# Shaping a minibinder for an AHSA1-like protein

The target is an activator of Hsp90 ATPase AHSA1-like N-terminal domain-containing protein from Mesangiospermae.

Target sequence: MDFYNKIIYEAGTWEEKNLNSWANGRIKDLLGSLDPLEFSTGKASVYEVSKCSGDAFLVTVRNKKRVGYTYELGLKFKGEWLIKEESKKVKGYLDVPEFSFGELEDLEVQISFTDNKDLSSDNKAQISKDLKSFLAPIREKLRKFEEELKGR

Starting binder: MPSSRRLRRRYRRALRLLDRLSRAILLYAIPGALAEFIRRREREGRSARSFISEEEIDRFIDSVVRYYMDIRFVIRRAIERYFERLAAQ

Every structure and binding outcome here is a computer prediction, not a measurement.

## Trial 1

We begin with S22R, I30K and I38L, at first-helix positions that make no lasting contact with the target. The result is predicted to bind far worse. The binder moves: L38 reaches target F3, Y4 and I7, but binder L34 and F37 leave F3. Perhaps K30, a charge beside target W14, disturbs this greasy patch. We keep the starting sequence as our working design.

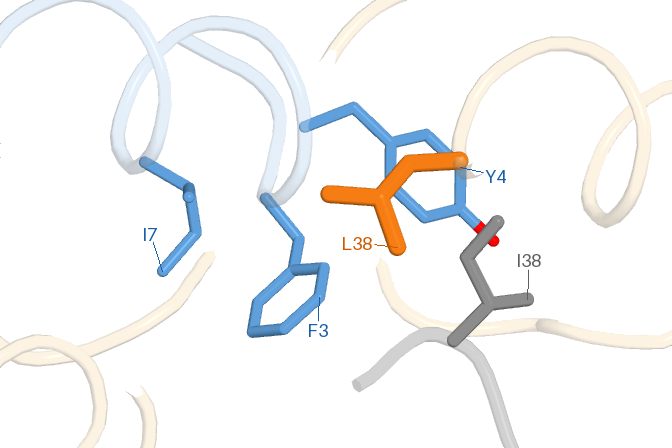
I38L near target F3, Y4 and I7, with the old binder overlaid on the new pose, the old side chain gray, the new orange and target residues blue. These views use one predicted model apiece and draw its polar contacts as dashes; some don't hold up in repeat predictions, and the text doesn't count them.

## Trial 2

Now I38L comes with I57M and D70K, both in the second helix. Of the old residues, only I57 touches the target, at K6 and R62. This combination is predicted to bind better. M57 keeps those partners, L38 stays clear, and K70 forms salt bridges with target E98 and E103. Swapping an acid for a base beside acidic residues plausibly helps, though its share is unknown. All three replacements enter the working design.

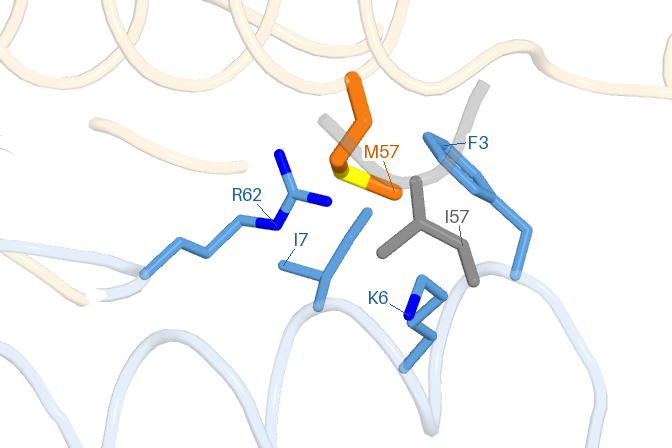
I57M among target F3, K6, I7 and R62.

## Trial 3

Next come R5E, S22R and I30A. R5 is off the interface, S22 now hydrogen-bonds to target E16, and I30 grazes target I7 and A11. The set is predicted to be tolerated, with no clear gain. R22 lies against target W14 and bonds to the backbone of A11, while A30 meets Y4 and I7. New contacts may simply balance old ones, and we carry nothing forward.

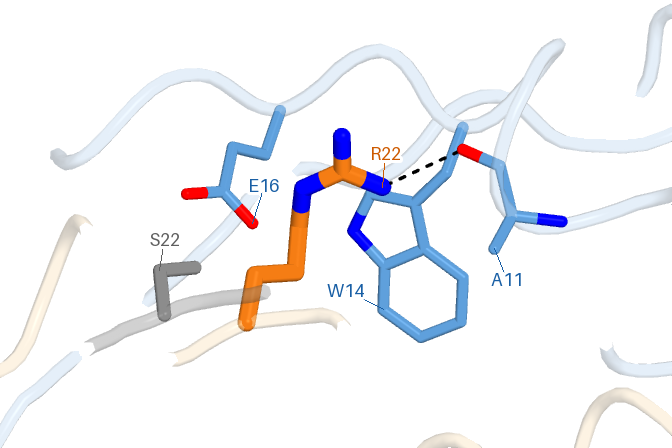
S22R beside target A11, W14 and E16.

## Trial 4

We try S22T, I30T and M57L, altering the bond to target E16, the light touch on I7 and A11, and the contact with K6 and R62. By the model, this variant is far less likely to bind. Neither threonine engages, L57 retains only R62, and binder L34, F37 and F60 lose target F3 or I7. That loosened hydrophobic cluster may explain why we set it aside.

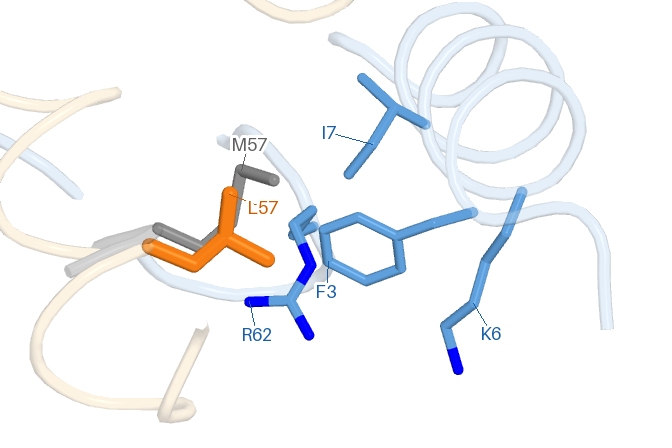
M57L among target F3, K6, I7 and R62.

## Trial 5

Consider R72K, R76M and R77Q in the second helix. R72 and R76 both pair with target D55 and rest on F57 and G54 respectively; R77 skims target E72 and P97. Predicted binding is worse. K72 keeps its salt bridge but loses F57, while M76 keeps G54 but cannot pair with D55. Either loss could matter, and the arginines stay.

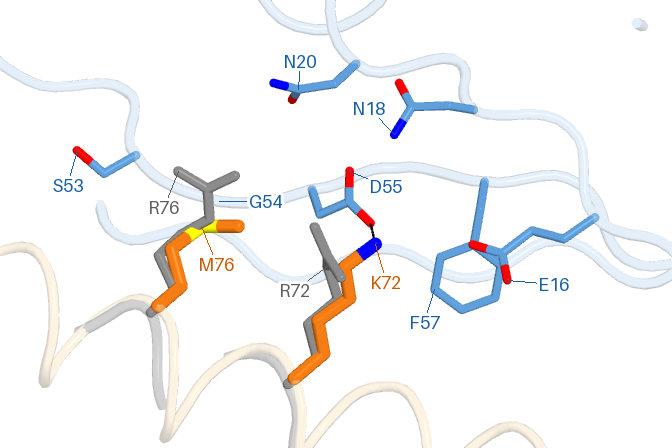
R72K and R76M near target G54, D55 and F57.

## Trial 6

Here we make V65I, Y68L and R81P. V65 sits against target W14 and V59, Y68 against W14 and F57 with a hydrogen bond to E16, and R81 pairs with target E72. Together they are predicted to be severely damaging. The model cannot place the binder reliably, so we have no contacts to read. Leucine lacks tyrosine's ring and hydroxyl, and proline can break a helix; both are suspects. We discard the set.

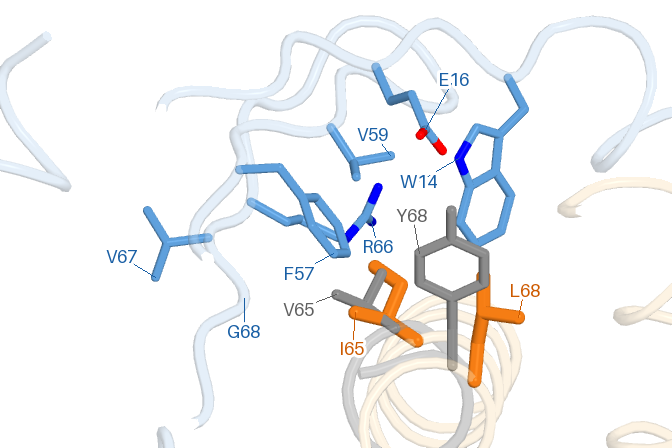
V65I and Y68L near target W14, E16, F57 and V59.

## Trial 7

S22R returns with R23E and M69A. S22 bonds to target E16, R23 brushes A11, and M69 spreads across target D55, F57, G68 and Y69. The variant is predicted to bind about as well. R22 leans on target W14, E23 touches nothing, and A69 still reaches F57 and Y69. Methionine's length seems dispensable here, but without a gain the working design stands.

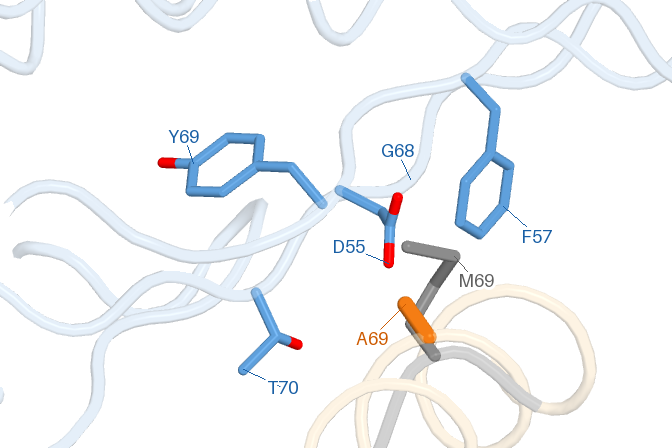
M69A against target D55, F57, G68 and Y69.

## Trial 8

Take F37V, R66V and R81V. F37 rests on target F3, binder R66 only approaches target E103, and R81 lies between target E72 and the like-charged K51. This design is less likely to bind, by the model. V37 still touches F3, while the other valines make no contact. A smaller side chain on F3, or valine's poor fit to helices, may be responsible. We leave these out.

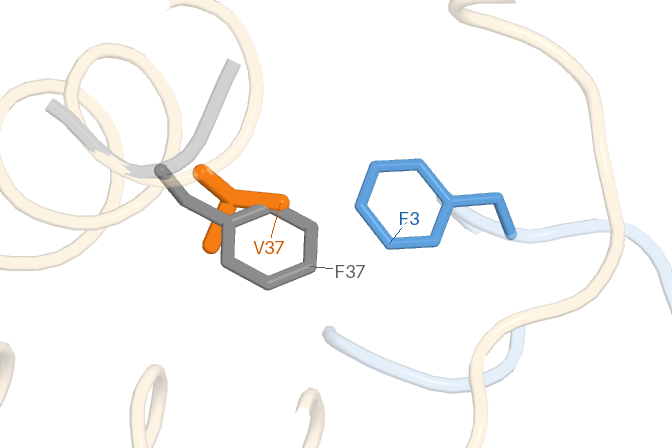
F37V next to target F3.

## Trial 9

We repeat S22R and R23E, at the positions facing target E16 and A11, and add F37L opposite target F3. Predicted binding is essentially unchanged. R22 contacts target W14 and its backbone, E23 is unengaged, and L37 holds F3. Position 37 therefore appears not to need an aromatic ring. The working design stays as it is.

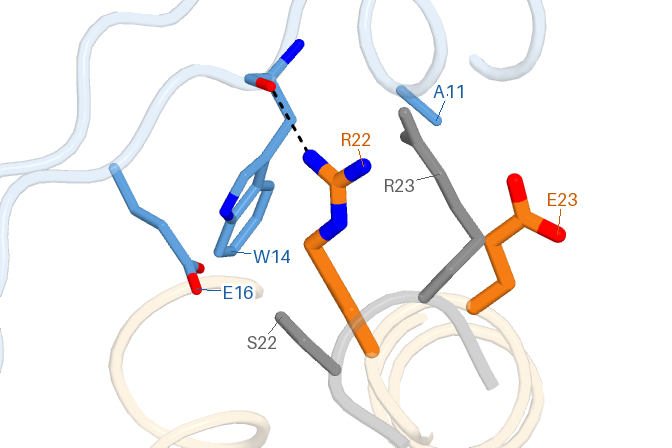
S22R and R23E near target A11, W14 and E16.

## Trial 10

Now for R23Y, D58E and R81H. R23 lightly touches target A11, D58 pairs with target R62, K64 and R66, and R81 with target E72. These replacements are predicted to be tolerated, without improvement. E58 preserves the salt bridges, suggesting that either acid suits this basic loop. Y23 and H81 make no contact, but binder R77 takes over E72, perhaps compensating. None is adopted.

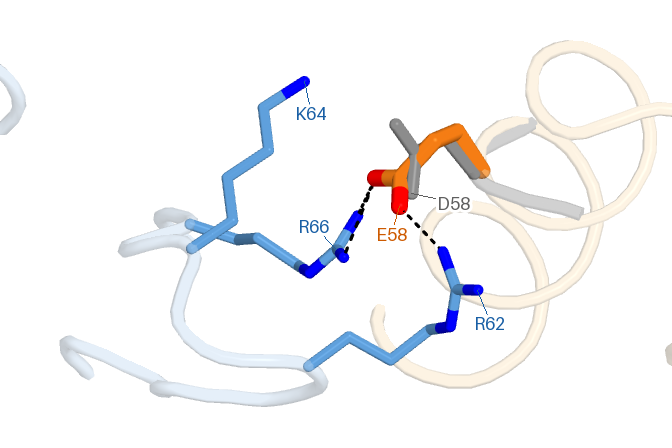
D58E facing target R62, K64 and R66.

## Trial 11

The replacements are L26F, E54V and E84I. L26 lies on target W14, while E54 and E84 form salt bridges with target R62 and K51. The model predicts worse binding. F26 adds target A11, but V54 and I84 engage nothing, and binder V64 loses W14. The missing charge pairs probably contribute, although the bulkier ring might too. We retain the old residues.

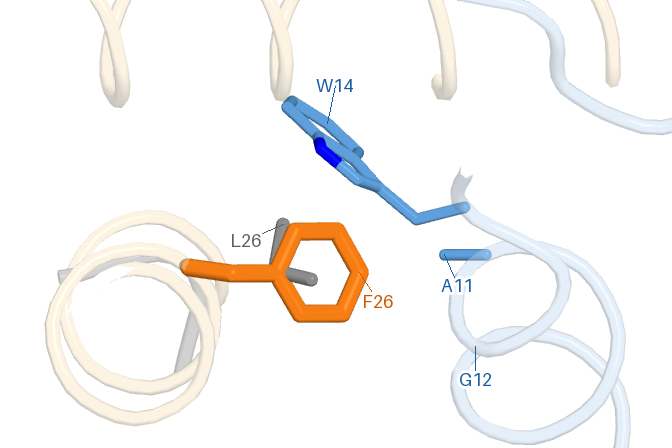
L26F beside target A11, G12 and W14.

## Trial 12

We turn to I30F, L34I and K70Q. I30 skirts target I7 and A11, L34 touches F3, and K70 pairs with target E98 and E103. The trio is predicted to be damaging. F30 settles onto I7 and A11, but I34 loses contact and Q70 offers just a hydrogen bond to E98. The added packing apparently cannot repay those losses, so we drop the trio.

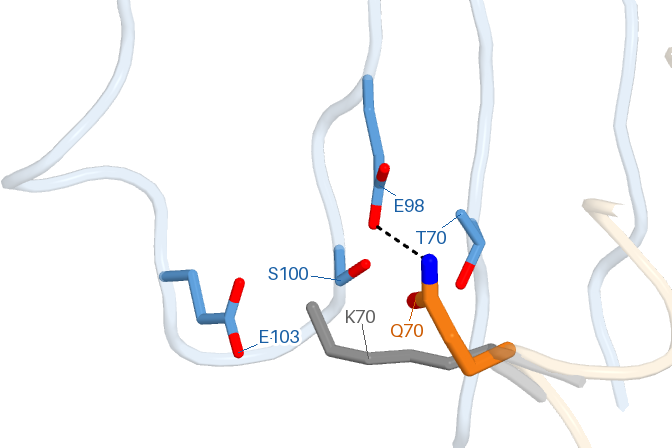
K70Q near target E98, S100 and E103.

## Trial 13

Next are F60Q, R66K and R72H. F60 covers target I7, binder R66 hovers near E103, and R72 engages target D55 and F57. This binder is predicted to bind much worse. It changes position, Q60 and H72 touch nothing, and binder F37 and I52 release target F3. Removing support from separate patches at once may unseat it. The working design is unchanged.

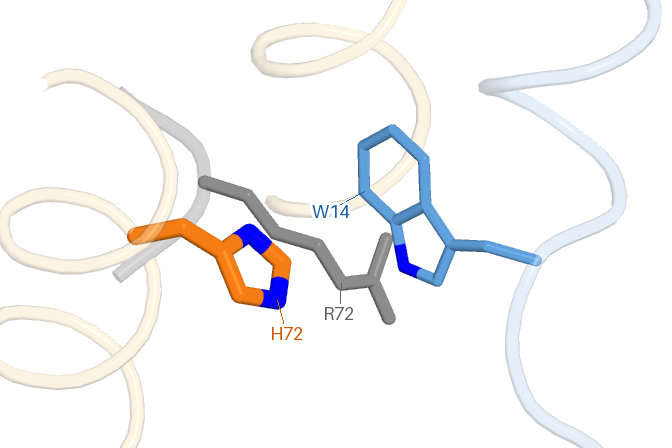
R72H with target W14 drawn, and the old binder overlaid on the new pose.

## Trial 14

Here we combine E54M, R72L and F73V. E54 pairs with target R62, R72 engages D55 and F57, and F73 lies across target T70, Y71 and E72. By the model, binding becomes far less likely, and no dependable complex emerges. The set removes charged partners for R62 and D55 and shrinks a broad aromatic contact, but we cannot apportion the blame. We do not keep it.

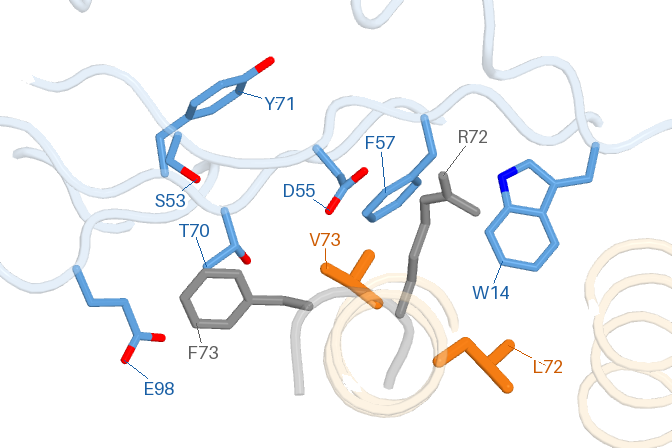
F73V and R72L near target D55, F57, T70 and Y71.

## Trial 15

Now S22R and R72L come together with F51P. S22 bonds to target E16, R72 engages D55 and F57, and F51, in the loop between the helices, has no target partner. The combination is predicted to be advantageous.

R22 now forms salt bridges with target E16 and D55, and hydrogen bonds with N18, N20 and the backbone of A56. L72 lies against D55 and F57, while P51 makes no contact.

Neither S22R nor R72L has come with a gain before. A plausible reading is that removing R72 frees D55 for R22, while leucine still covers F57. Proline may also stiffen the loop, so no single replacement earns the credit. This becomes the working design.

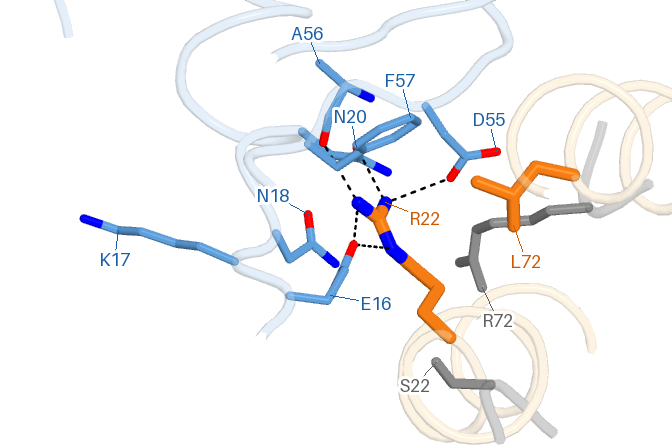
S22R and R72L around target E16, N18, N20, D55 and F57.

## Trial 16

From there we make R22L, L34Y and F73Y. R22 holds the network around target E16 and D55, L34 touches F3 and Y4, and F73 touches T70 and E98. Predicted binding is far worse, with no trustworthy placement of the binder. Leucine cannot supply arginine's polar bonds, a likely cause, though either tyrosine could also interfere. The working design stands.

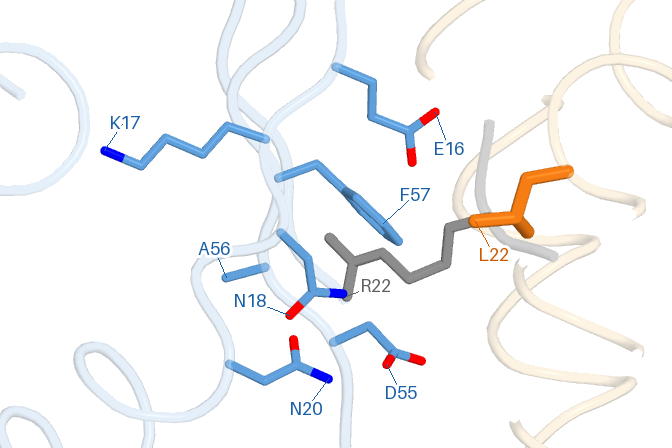
R22L amid target E16, N18, N20 and D55.

## Trial 17

Consider E54K, F60D and R81I. E54 pairs with target R62, F60 rests on I7, and R81 pairs with target E72. The set is predicted to be highly damaging. The binder shifts, D60 and I81 have no partners, and K54 only grazes target K64. A base facing a basic loop and an acid facing a hydrophobic patch are both likely mismatches. We reject the set.

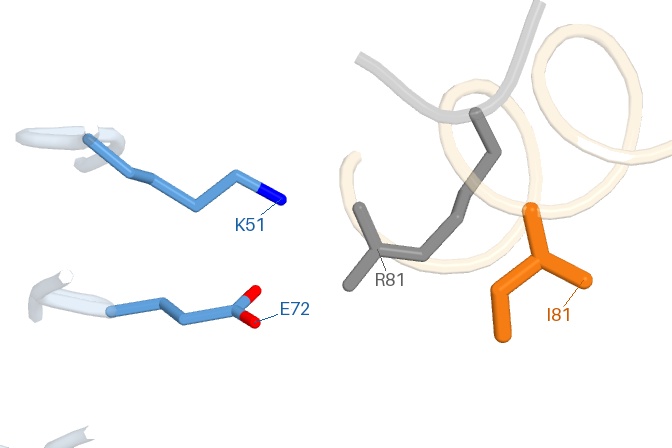
R81I near target K51 and E72.

## Trial 18

We try L34N, I52V and E54L. L34 and the loop residue I52 both touch target F3, L34 also reaches Y4, and E54 pairs with R62. The variant is predicted to bind worse. The binder repositions, N34 and V52 lose contact, and L54 merely brushes R62. Thinner cover on F3 and the lost salt bridge may both count, and none of these is kept.

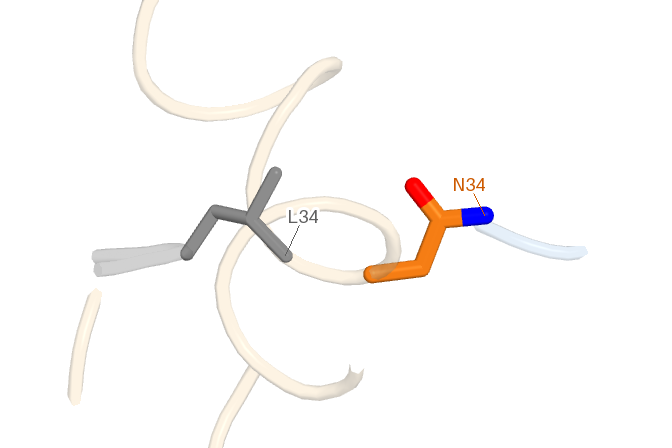
L34N, with the old binder overlaid on the new pose and no target residue close enough to draw.

## What the target asks of a binder

The best design is that of trial 15, carrying S22R, I38L, F51P, I57M, D70K and R72L. It is predicted to bind far better than the start, with a confidently modelled interface.

Final binder: MPSSRRLRRRYRRALRLLDRLRRAILLYAIPGALAEFLRRREREGRSARSPISEEEMDRFIDSVVRYYMKILFVIRRAIERYFERLAAQ

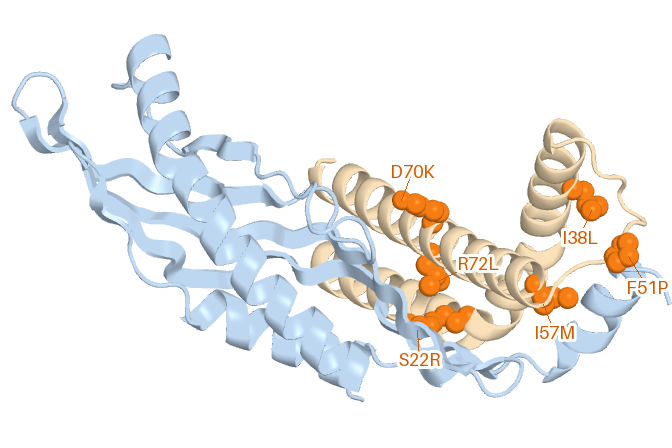
The final complex, target pale blue and binder pale orange, with side chains that differ from the start as orange spheres.

The predictions favor hydrophobic cover for target F3, Y4 and I7, supplied by binder L34, F37, I52, M57 and F60, with leucine tolerated at 37. Target W14, F57 and V59 take a further nonpolar surface from binder L26, I30, I61, V64, V65, Y68, M69 and L72, and F73 covers target T70.

Around these patches, the predictions favor complementary charge. Binder acids at 54, 58 and 62 face target R62, K64 and R66, and E84 faces K51. Arginine at 22, in company with leucine at 72, serves target E16 and D55, with binder R76 also pairing with D55. Lysine at 70 arrives with a predicted gain, although its salt bridges are absent from the final model.

The predictions argue against polar residues at 34 or 60, removing the acid at 54, changing F73, and giving up R22 once its network forms. Since every trial changes several residues, these preferences are inferences from combinations.